The target was a short-chain dehydrogenase from an unclassified Pseudomonas.

Target sequence: MDYKTPSTRYIPLSNTCTQLPVVLIDSKAPLKDLHAFADLRFRQATAFLDSLAHMRPGDVDDRDLSAMASQAYALMQEGCDVNQVIERRLAESC

Starting binder sequence: MKKRLDKIKKEIRSAIKDYRKARKELKKSPDLFFEEFQKASKARRKVVKLLLELLKALEEIKKENS

A model of the two together, with the target as the first chain:
Amino acid sequence: MDYKTPSTRYIPLSNTCTQLPVVLIDSKAPLKDLHAFADLRFRQATAFLDSLAHMRPGDVDDRDLSAMASQAYALMQEGCDVNQVIERRLAESC
Amino acid sequence: MKKRLDKIKKEIRSAIKDYRKARKELKKSPDLFFEEFQKASKARRKVVKLLLELLKALEEIKKENS
Repeated sequence: MDYKTPSTRYIPLSNTCTQLPVVLIDSKAPLKDLHAFADLRFRQATAFLDSLAHMRPGDVDDRDLSAMASQAYALMQEGCDVNQVIERRLAESC
Repeated sequence: MKKRLDKIKKEIRSAIKDYRKARKELKKSPDLFFEEFQKASKARRKVVKLLLELLKALEEIKKENS
């Protein structure tokens, strides 16, 4: 309940499979730390995607390619969730 | 199907290049300047959209091969 109200400190990740969220974003953390967390995931995901996008036909099985792309997407989702918190805080400061 | 994957891969490479450019400009900005953050966010969202298209195309290929 407390984590779902507007302006609450702890924001759940967007994609949980549990009744209650297990991982929460601290929306009051220093902006530089929130950005570093999200930025790392974007950099890792884009580097991985860049590699996938340069692979030749037949270099990898389609099932393996799908699993790799899904991992990149998971990193992107975590980064996006944190970036939404950053966007909200930056918009409030204007 | 192979032509569709090749097209999506080309678009992903282009979107990553755009994102990396926008990220570099954001890194130069002090204190996560809002306008530069928004530009990087827009470029990032395009990469995510294309990644979803790739996953969808791969699922369709999986159905055809089973």

All structures and outcomes described here came from computed predictions, and none was measured.

## Trial 1: Tyr19

Swapping Tyr19 to Phe in the binder was expected to lower affinity for the target sharply. Tyr19, on the first helix, had rested against target Phe42 and Thr46, whereas the variant could not be placed reliably. Phe keeps the ring and lacks only the hydroxyl, which suggested that this polar group mattered, although the starting model showed no hydrogen bond from it to the target.

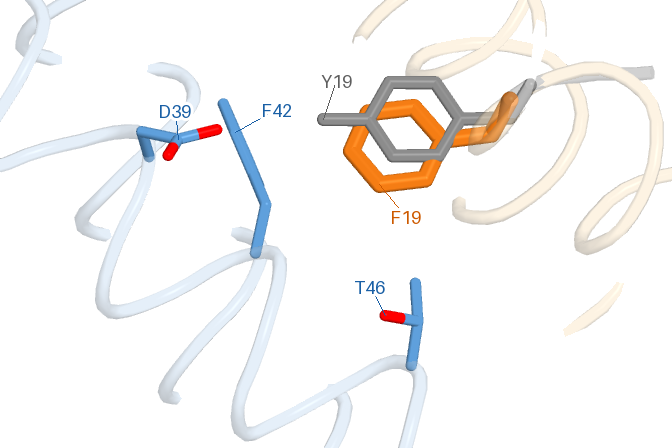
Binder Tyr19 to Phe, with the old side chain in gray, the new one in orange, and target Asp39, Phe42 and Thr46 in blue. These views use one predicted model apiece and draw its polar contacts as dashes; the text counts only contacts that most of the models share.

## Trial 2: Phe37

With Phe37 changed to Leu, the binder was predicted to bind far less readily. From the second helix, Phe37 had covered target Asn83, Ile86, Glu87 and Leu90. No dependable complex emerged with Leu, which is still hydrophobic but may have been too small to replace the broad aromatic face.

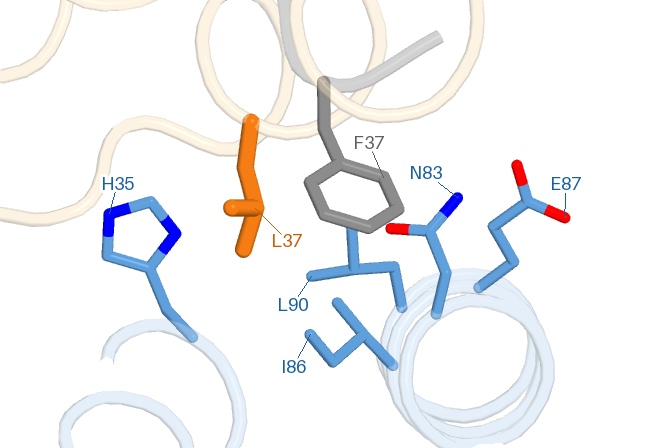
Binder Phe37 to Leu beside target His35, Asn83, Ile86, Glu87 and Leu90.

## Trial 3: Arg44

Once Arg44 was swapped to Ile, the modelled binder gripped the target more loosely than the parent sequence, the best design so far. Ile kept this second-helix position against target Phe42 and added Met76. New hydrogen bonds joined binder Tyr19 and Ser41 to target Asp39 and Asn83, respectively, but the first helix lost packing against target Asp50, Ala53 and His54. The branched side chain may have altered how the helices were seated.

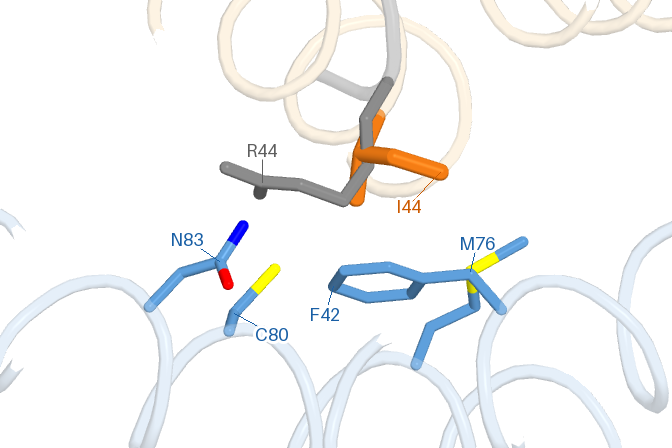
Binder Arg44 to Ile among target Phe42, Met76, Cys80 and Asn83.

## Trial 4: Leu58

Introducing Leu58 to Phe gave looser predicted binding. Both side chains, late in the second helix, lay against target Leu65 and Ser66. Elsewhere, binder Lys9 lost its contact with target Ala53 and its hydrogen bond to the Met55 backbone, and binder Ile16 left target Asp50. The larger ring found no new partner and possibly displaced the neighbouring helix.

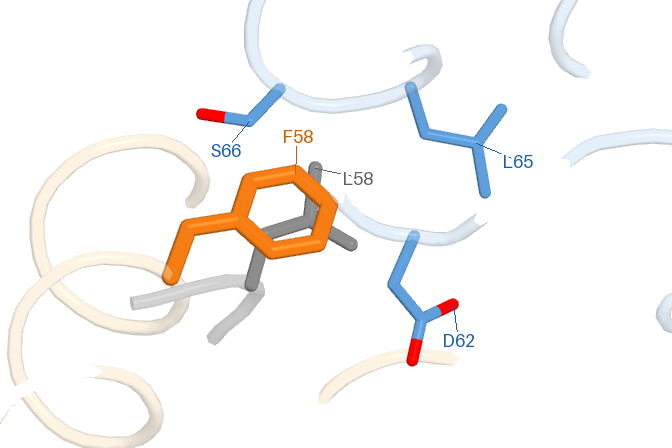
Binder Leu58 to Phe near target Asp62, Leu65 and Ser66.

## Trial 5: Leu51

For Leu51 to Ile, computed affinity declined from that of the parent sequence. Leu51, on the second helix, had sat among target Leu49, Ala69, Ala72 and Tyr73. Ile reached neither alanine, and binder Leu55 also lost target Tyr73. Because the two side chains are equal in size, branching nearer the backbone probably fitted this hydrophobic patch less well.

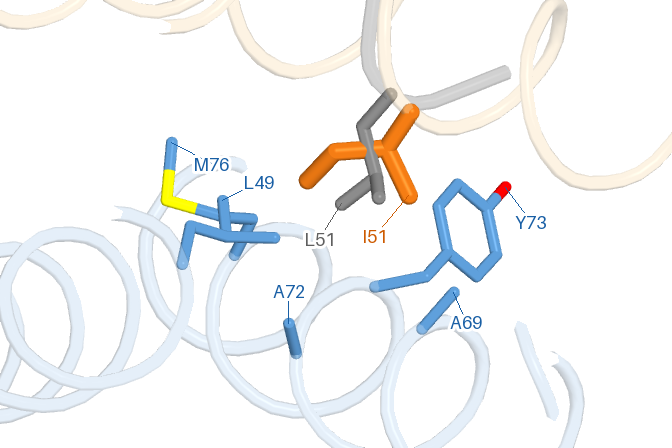
Binder Leu51 to Ile among target Leu49, Ala69, Ala72, Tyr73 and Met76.

## Trial 6: Ile16

In the Ile16 to Tyr variant, the binder's predicted hold on the target was weaker. Ile16, on the first helix, had touched target Thr46, Leu49 and Asp50. Tyr gave up Thr46 and formed a hydrogen bond to Asp50. Although the second helix gained some packing, binder Lys9 and Arg13 lost their hydrogen bonds to the target backbone, suggesting that the ring was accommodated at its neighbours' expense.

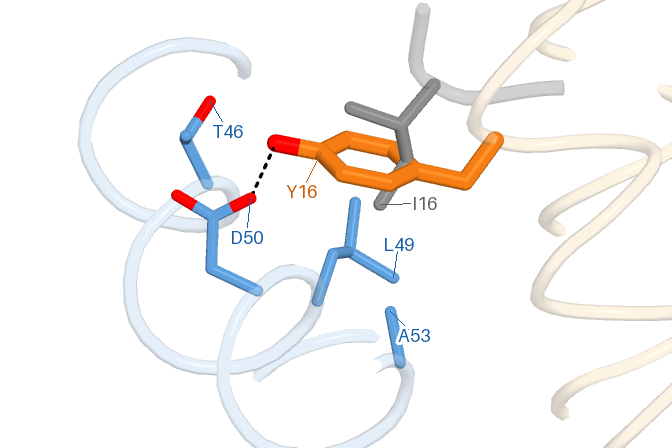
Binder Ile16 to Tyr beside target Thr46, Leu49, Asp50 and Ala53.

## Trial 7: Leu26

Swapping Leu26 to Phe in the binder was expected to lower affinity. Leu26, on the first helix, had only grazed target His35, whereas Phe settled against it. Binder Phe37 also gained His35 and binder Phe33 reached target Leu90, while binder Leu32 lost His35. The contacts, mostly gains, did not readily explain the decline.

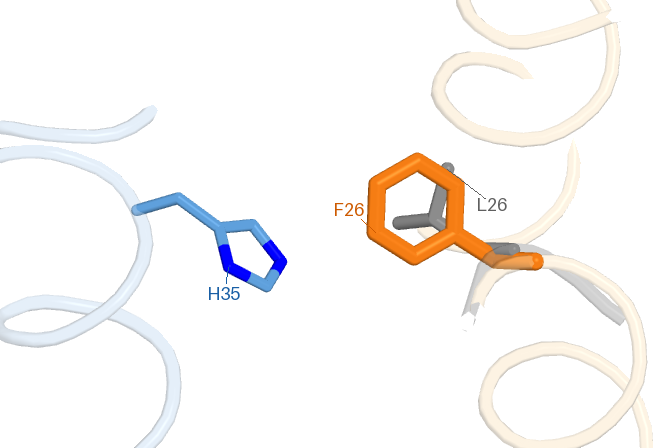
Binder Leu26 to Phe next to target His35.

## Trial 8: Leu32

With Leu32 changed to Glu, the binder was predicted to bind much less readily. Leu32, in the loop between the helices, had leaned on target Leu31 and His35, and the variant yielded no trustworthy arrangement. A carboxylate is costly to remove from water and was probably a poor substitute for this nonpolar contact.

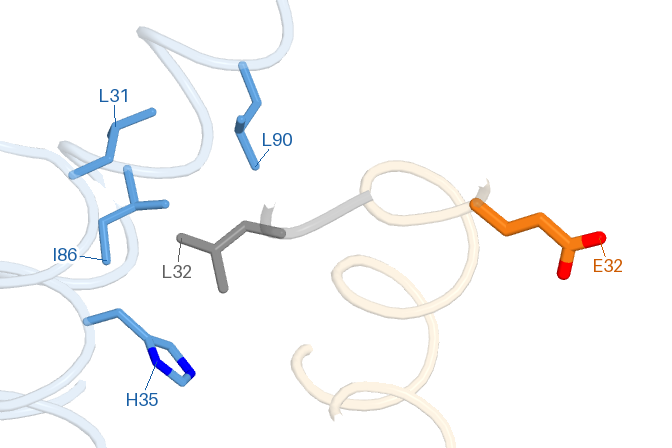
Binder Leu32 to Glu, with the variant laid onto the earlier design's pose, near target Leu31, His35, Ile86 and Leu90.

## Trial 9: Ile16, Arg20 and Phe34

Once Ile16 to Gln, Arg20 to Tyr and Phe34 to Met were made, the binder was predicted to grip far more loosely than the parent sequence. On the first helix, Ile16 had contacted target Thr46, Leu49 and Asp50, and Arg20 had formed a salt bridge with Asp50. On the second, Phe34 had covered target Leu90 and Ala91. The variant's placement was uncertain. Losing the charge pair and changing the nonpolar packing could both have contributed, but no swap was tested separately.

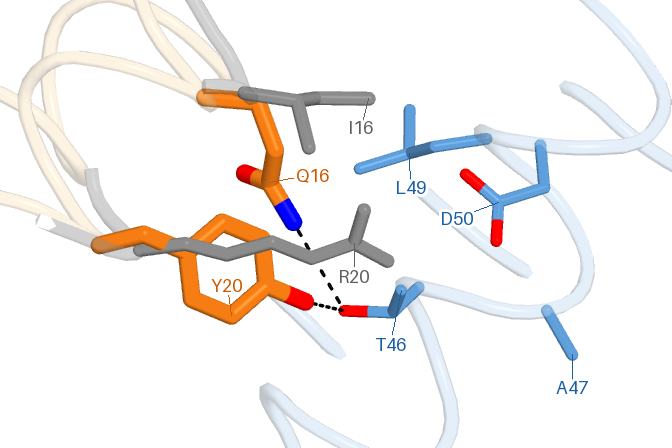
Binder Ile16 to Gln and Arg20 to Tyr beside target Thr46, Ala47, Leu49 and Asp50.

## Trial 10: Arg23, Phe34 and Leu54

Introducing Arg23 to Met, Phe34 to Leu and Leu54 to Ala gave much looser computed binding. Met23, on the first helix, removed a positive charge near target Arg43 but also the salt bridge to target Asp39. On the second helix, Leu34 kept target Leu90 without Ala91, and Ala54 lost a marginal contact with target Ala69. The missing salt bridge was a plausible cause, though inseparable from the reduced packing.

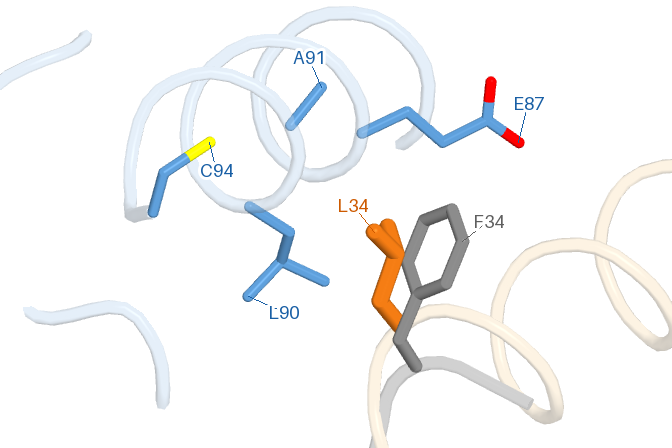
Binder Phe34 to Leu near target Glu87, Leu90, Ala91 and Cys94.

## Trial 11: Arg44

For Arg44 to Ala, predicted affinity improved over the parent sequence, and the swap was carried forward. Ala still touched target Phe42. Binder Tyr19 gained a hydrogen bond to target Asp39, binder Arg20 gained one to the target Thr46 backbone, and binder Phe37 reached target His35, while some first-helix packing was lost. Several of these changes had also accompanied Ile44, so they could not alone explain the gain. A small side chain may have let the helices settle more comfortably than either Arg or Ile did.

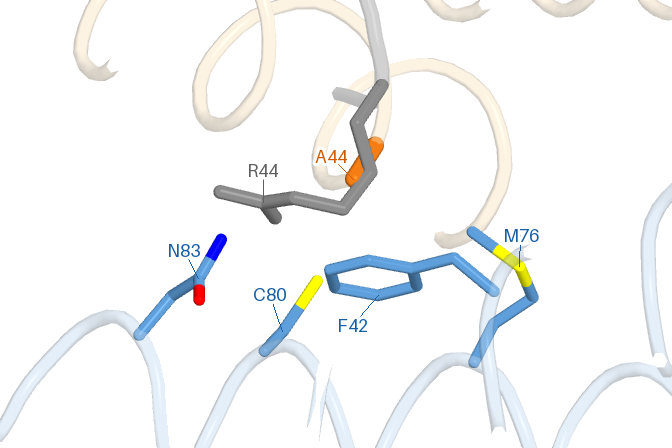
Binder Arg44 to Ala among target Phe42, Met76, Cys80 and Asn83.

## Trial 12: Phe34

In the Phe34 to Tyr variant, the binder's modelled hold was essentially unchanged, and the parent sequence was retained. Either ring lay against target Leu90. The added hydroxyl found no target partner and appeared to be simply tolerated.

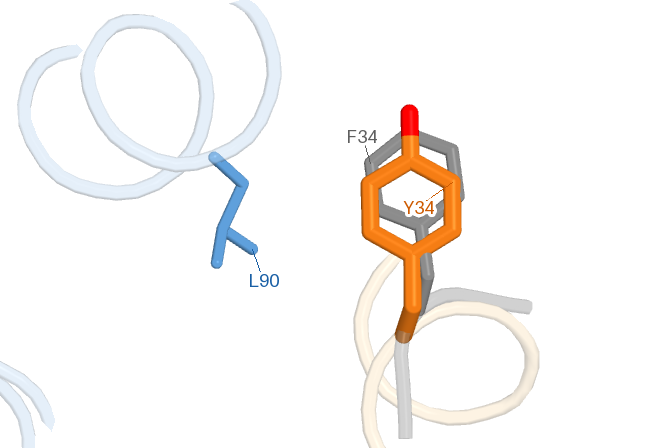
Binder Phe34 to Tyr next to target Leu90.

## Trial 13: Arg20, Ala44 and Leu51

Swapping Arg20 to Leu, Ala44 to Leu and Leu51 to Tyr was expected to lower affinity greatly. Arg20 had bonded to target Asp50 and the Thr46 backbone, Ala44 had met target Phe42, and Leu51 had fitted against target Leu49, Ala72 and Tyr73. No reliable complex was obtained. The combination removed a charge pair and may have crowded two snug sites, but the share of each swap remained unknown.

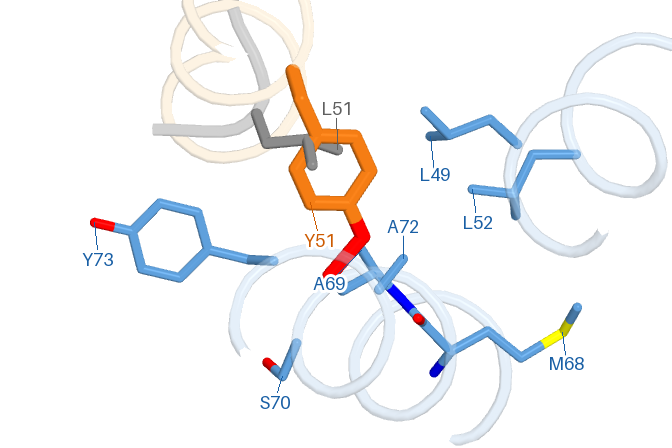
Binder Leu51 to Tyr among target residues including Leu49, Ala69, Ala72 and Tyr73.

## Trial 14: Leu32

With Leu32 changed to Glu, this time alongside Ala44, the binder was predicted to bind less readily. Leu32 had rested on target His35, whereas Glu made no lasting target contact. The penalty was smaller than in trial 8, but again suggested that this loop position was better served by a nonpolar side chain.

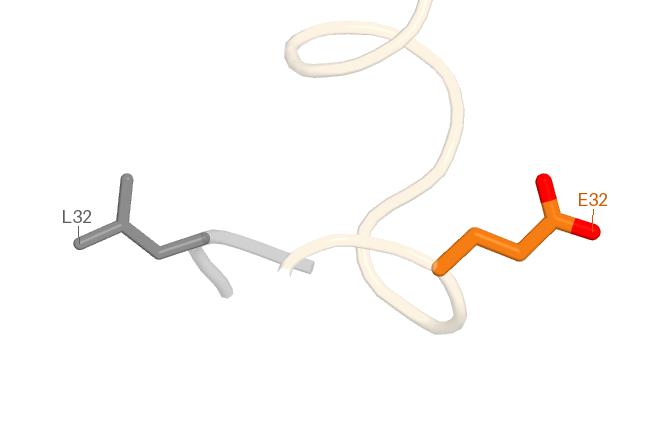
Binder Leu32 to Glu, with the old binder laid onto the new pose and no target residue near enough to be drawn.

## Trial 15: Val48

Once Val48 was swapped to Leu, the modelled binder gripped more tightly than the parent sequence, and Leu48 was kept. This second-helix position retained target Tyr73, Met76 and Gln77 and now also reached Cys80. The longer aliphatic side chain probably filled space that Val had left open, without sacrificing existing contacts.

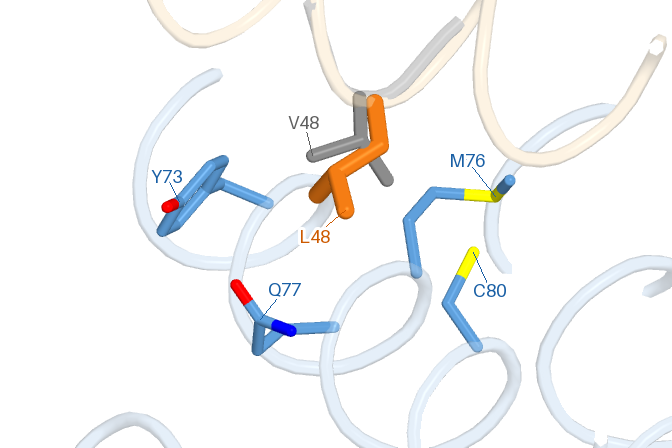
Binder Val48 to Leu beside target Tyr73, Met76, Gln77 and Cys80.

## Trial 16: Leu32, Leu55 and Leu58

Introducing Leu32 to Ile, Leu55 to Val and Leu58 to Met gave far looser predicted binding. Ile32 kept target His35 and added Leu31, while Met58 preserved contact with target Leu65 and Ser66. On the second helix, Val55 retained target Ala69 but fell short of Ser70 and Tyr73, and binder Leu51 lost target Met76. The contacts pointed toward the shortening at position 55, although no variant isolated it.

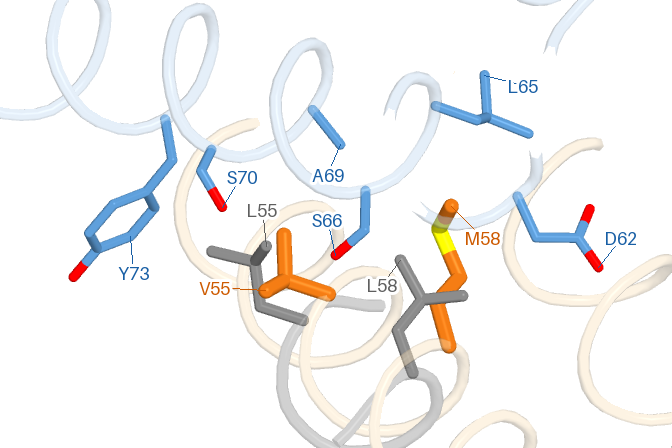
Binder Leu55 to Val and Leu58 to Met near target Asp62, Leu65, Ser66, Ala69, Ser70 and Tyr73.

## Trial 17: Tyr19, Leu32 and Phe34

For Tyr19 to Met, Leu32 to Phe and Phe34 to Ile, computed affinity fell below that of the parent sequence. Met19 kept target Phe42 and added Met76, Phe32 spread from target His35 onto Leu31, Lys32 and Leu90, and Ile34 retained target Leu90 and Ala91. These broader contacts did not account for the result. A cost from removing Tyr19 would agree with trial 1, but remained an inference.

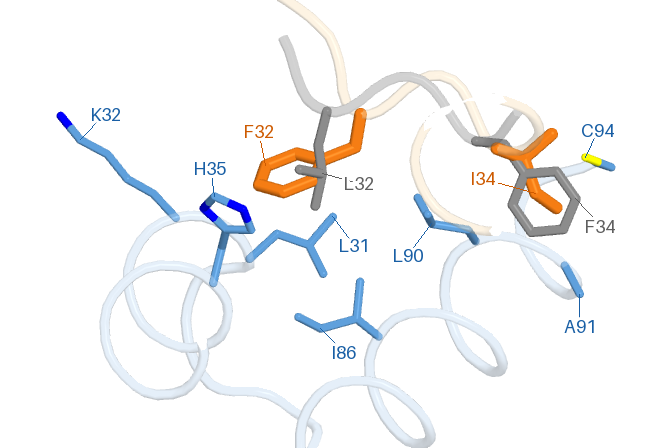
Binder Leu32 to Phe and Phe34 to Ile among target residues including Leu31, Lys32, His35, Leu90 and Ala91.

## Trial 18: Asp31, Ala40 and Leu52

In the variant combining Asp31 to Gly, Ala40 to Tyr and Leu52 to Lys, the binder's predicted hold was stronger, and all three swaps were kept. Ala40, on the second helix, had made no persistent contact, whereas Tyr lay against target His35 and Phe42 and hydrogen-bonded to Asp39. Loop position 31 stayed clear of the target, and Lys52 touched target Tyr73 as Leu had. Binder Tyr19, Arg23 and Phe34 gained packing with target Thr46, Asp39 and Cys94, respectively. Tyr40 made the most visible change, but the improvement could be assigned only to the set.

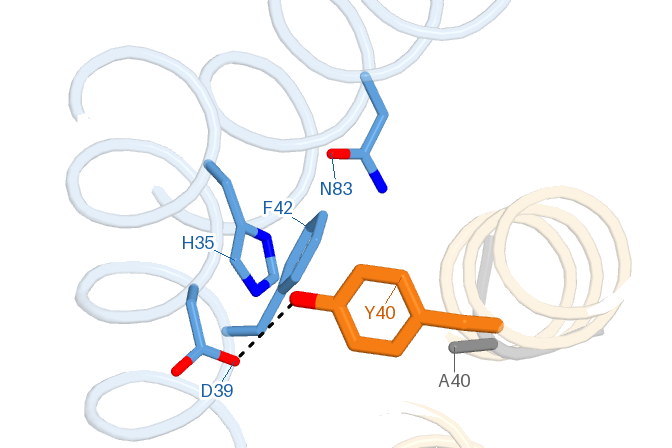
Binder Ala40 to Tyr beside target His35, Asp39, Phe42 and Asn83.

## The resulting design

The best design carried Asp31 to Gly, Ala40 to Tyr, Arg44 to Ala, Val48 to Leu and Leu52 to Lys. It was predicted to bind far better than the starting binder, and its interface was modelled with confidence.

Final binder sequence: MKKRLDKIKKEIRSAIKDYRKARKELKKSPGLFFEEFQKYSKAARKVLKLLKELLKALEEIKKENS

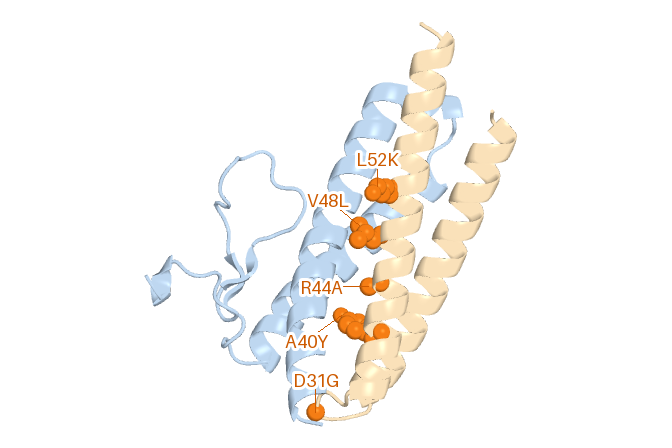
The whole final complex, with the target in pale blue, the binder in pale orange, and side chains that differ from the start as orange spheres.

Along the binder's second helix, the predictions favored closely fitted hydrophobic side chains. These were Phe37 against target Ile86 and Leu90, a small Ala44 beside target Phe42, and leucines at 48 and 51 around target Tyr73 and Met76. Binder Leu55 and Leu58 extended this strip toward target Ala69 and Leu65. Position 34 accepted either Phe or Tyr, and Tyr40, facing target His35, Asp39 and Phe42, was favored as part of a combination.

On the first helix and loop, the favored designs mixed packing with polar pairing. They kept Ile16 against target Thr46 and Leu49, Tyr19 with its ring on target Phe42 and its hydroxyl toward Asp39, and a nonpolar Leu32 near target His35. Binder Arg20 and Arg23 paired with target Asp50 and Asp39, although these arginines were replaced only alongside other swaps.

The predictions argued against removing the hydroxyl at binder position 19 or the ring at 37, placing Glu at 32 or Ile at 44 or 51, and adding aromatic bulk at 16, 26 or 58. Extra contacts alone were a poor guide, and the enlargements that were carried forward reached new target surface while leaving existing contacts in place.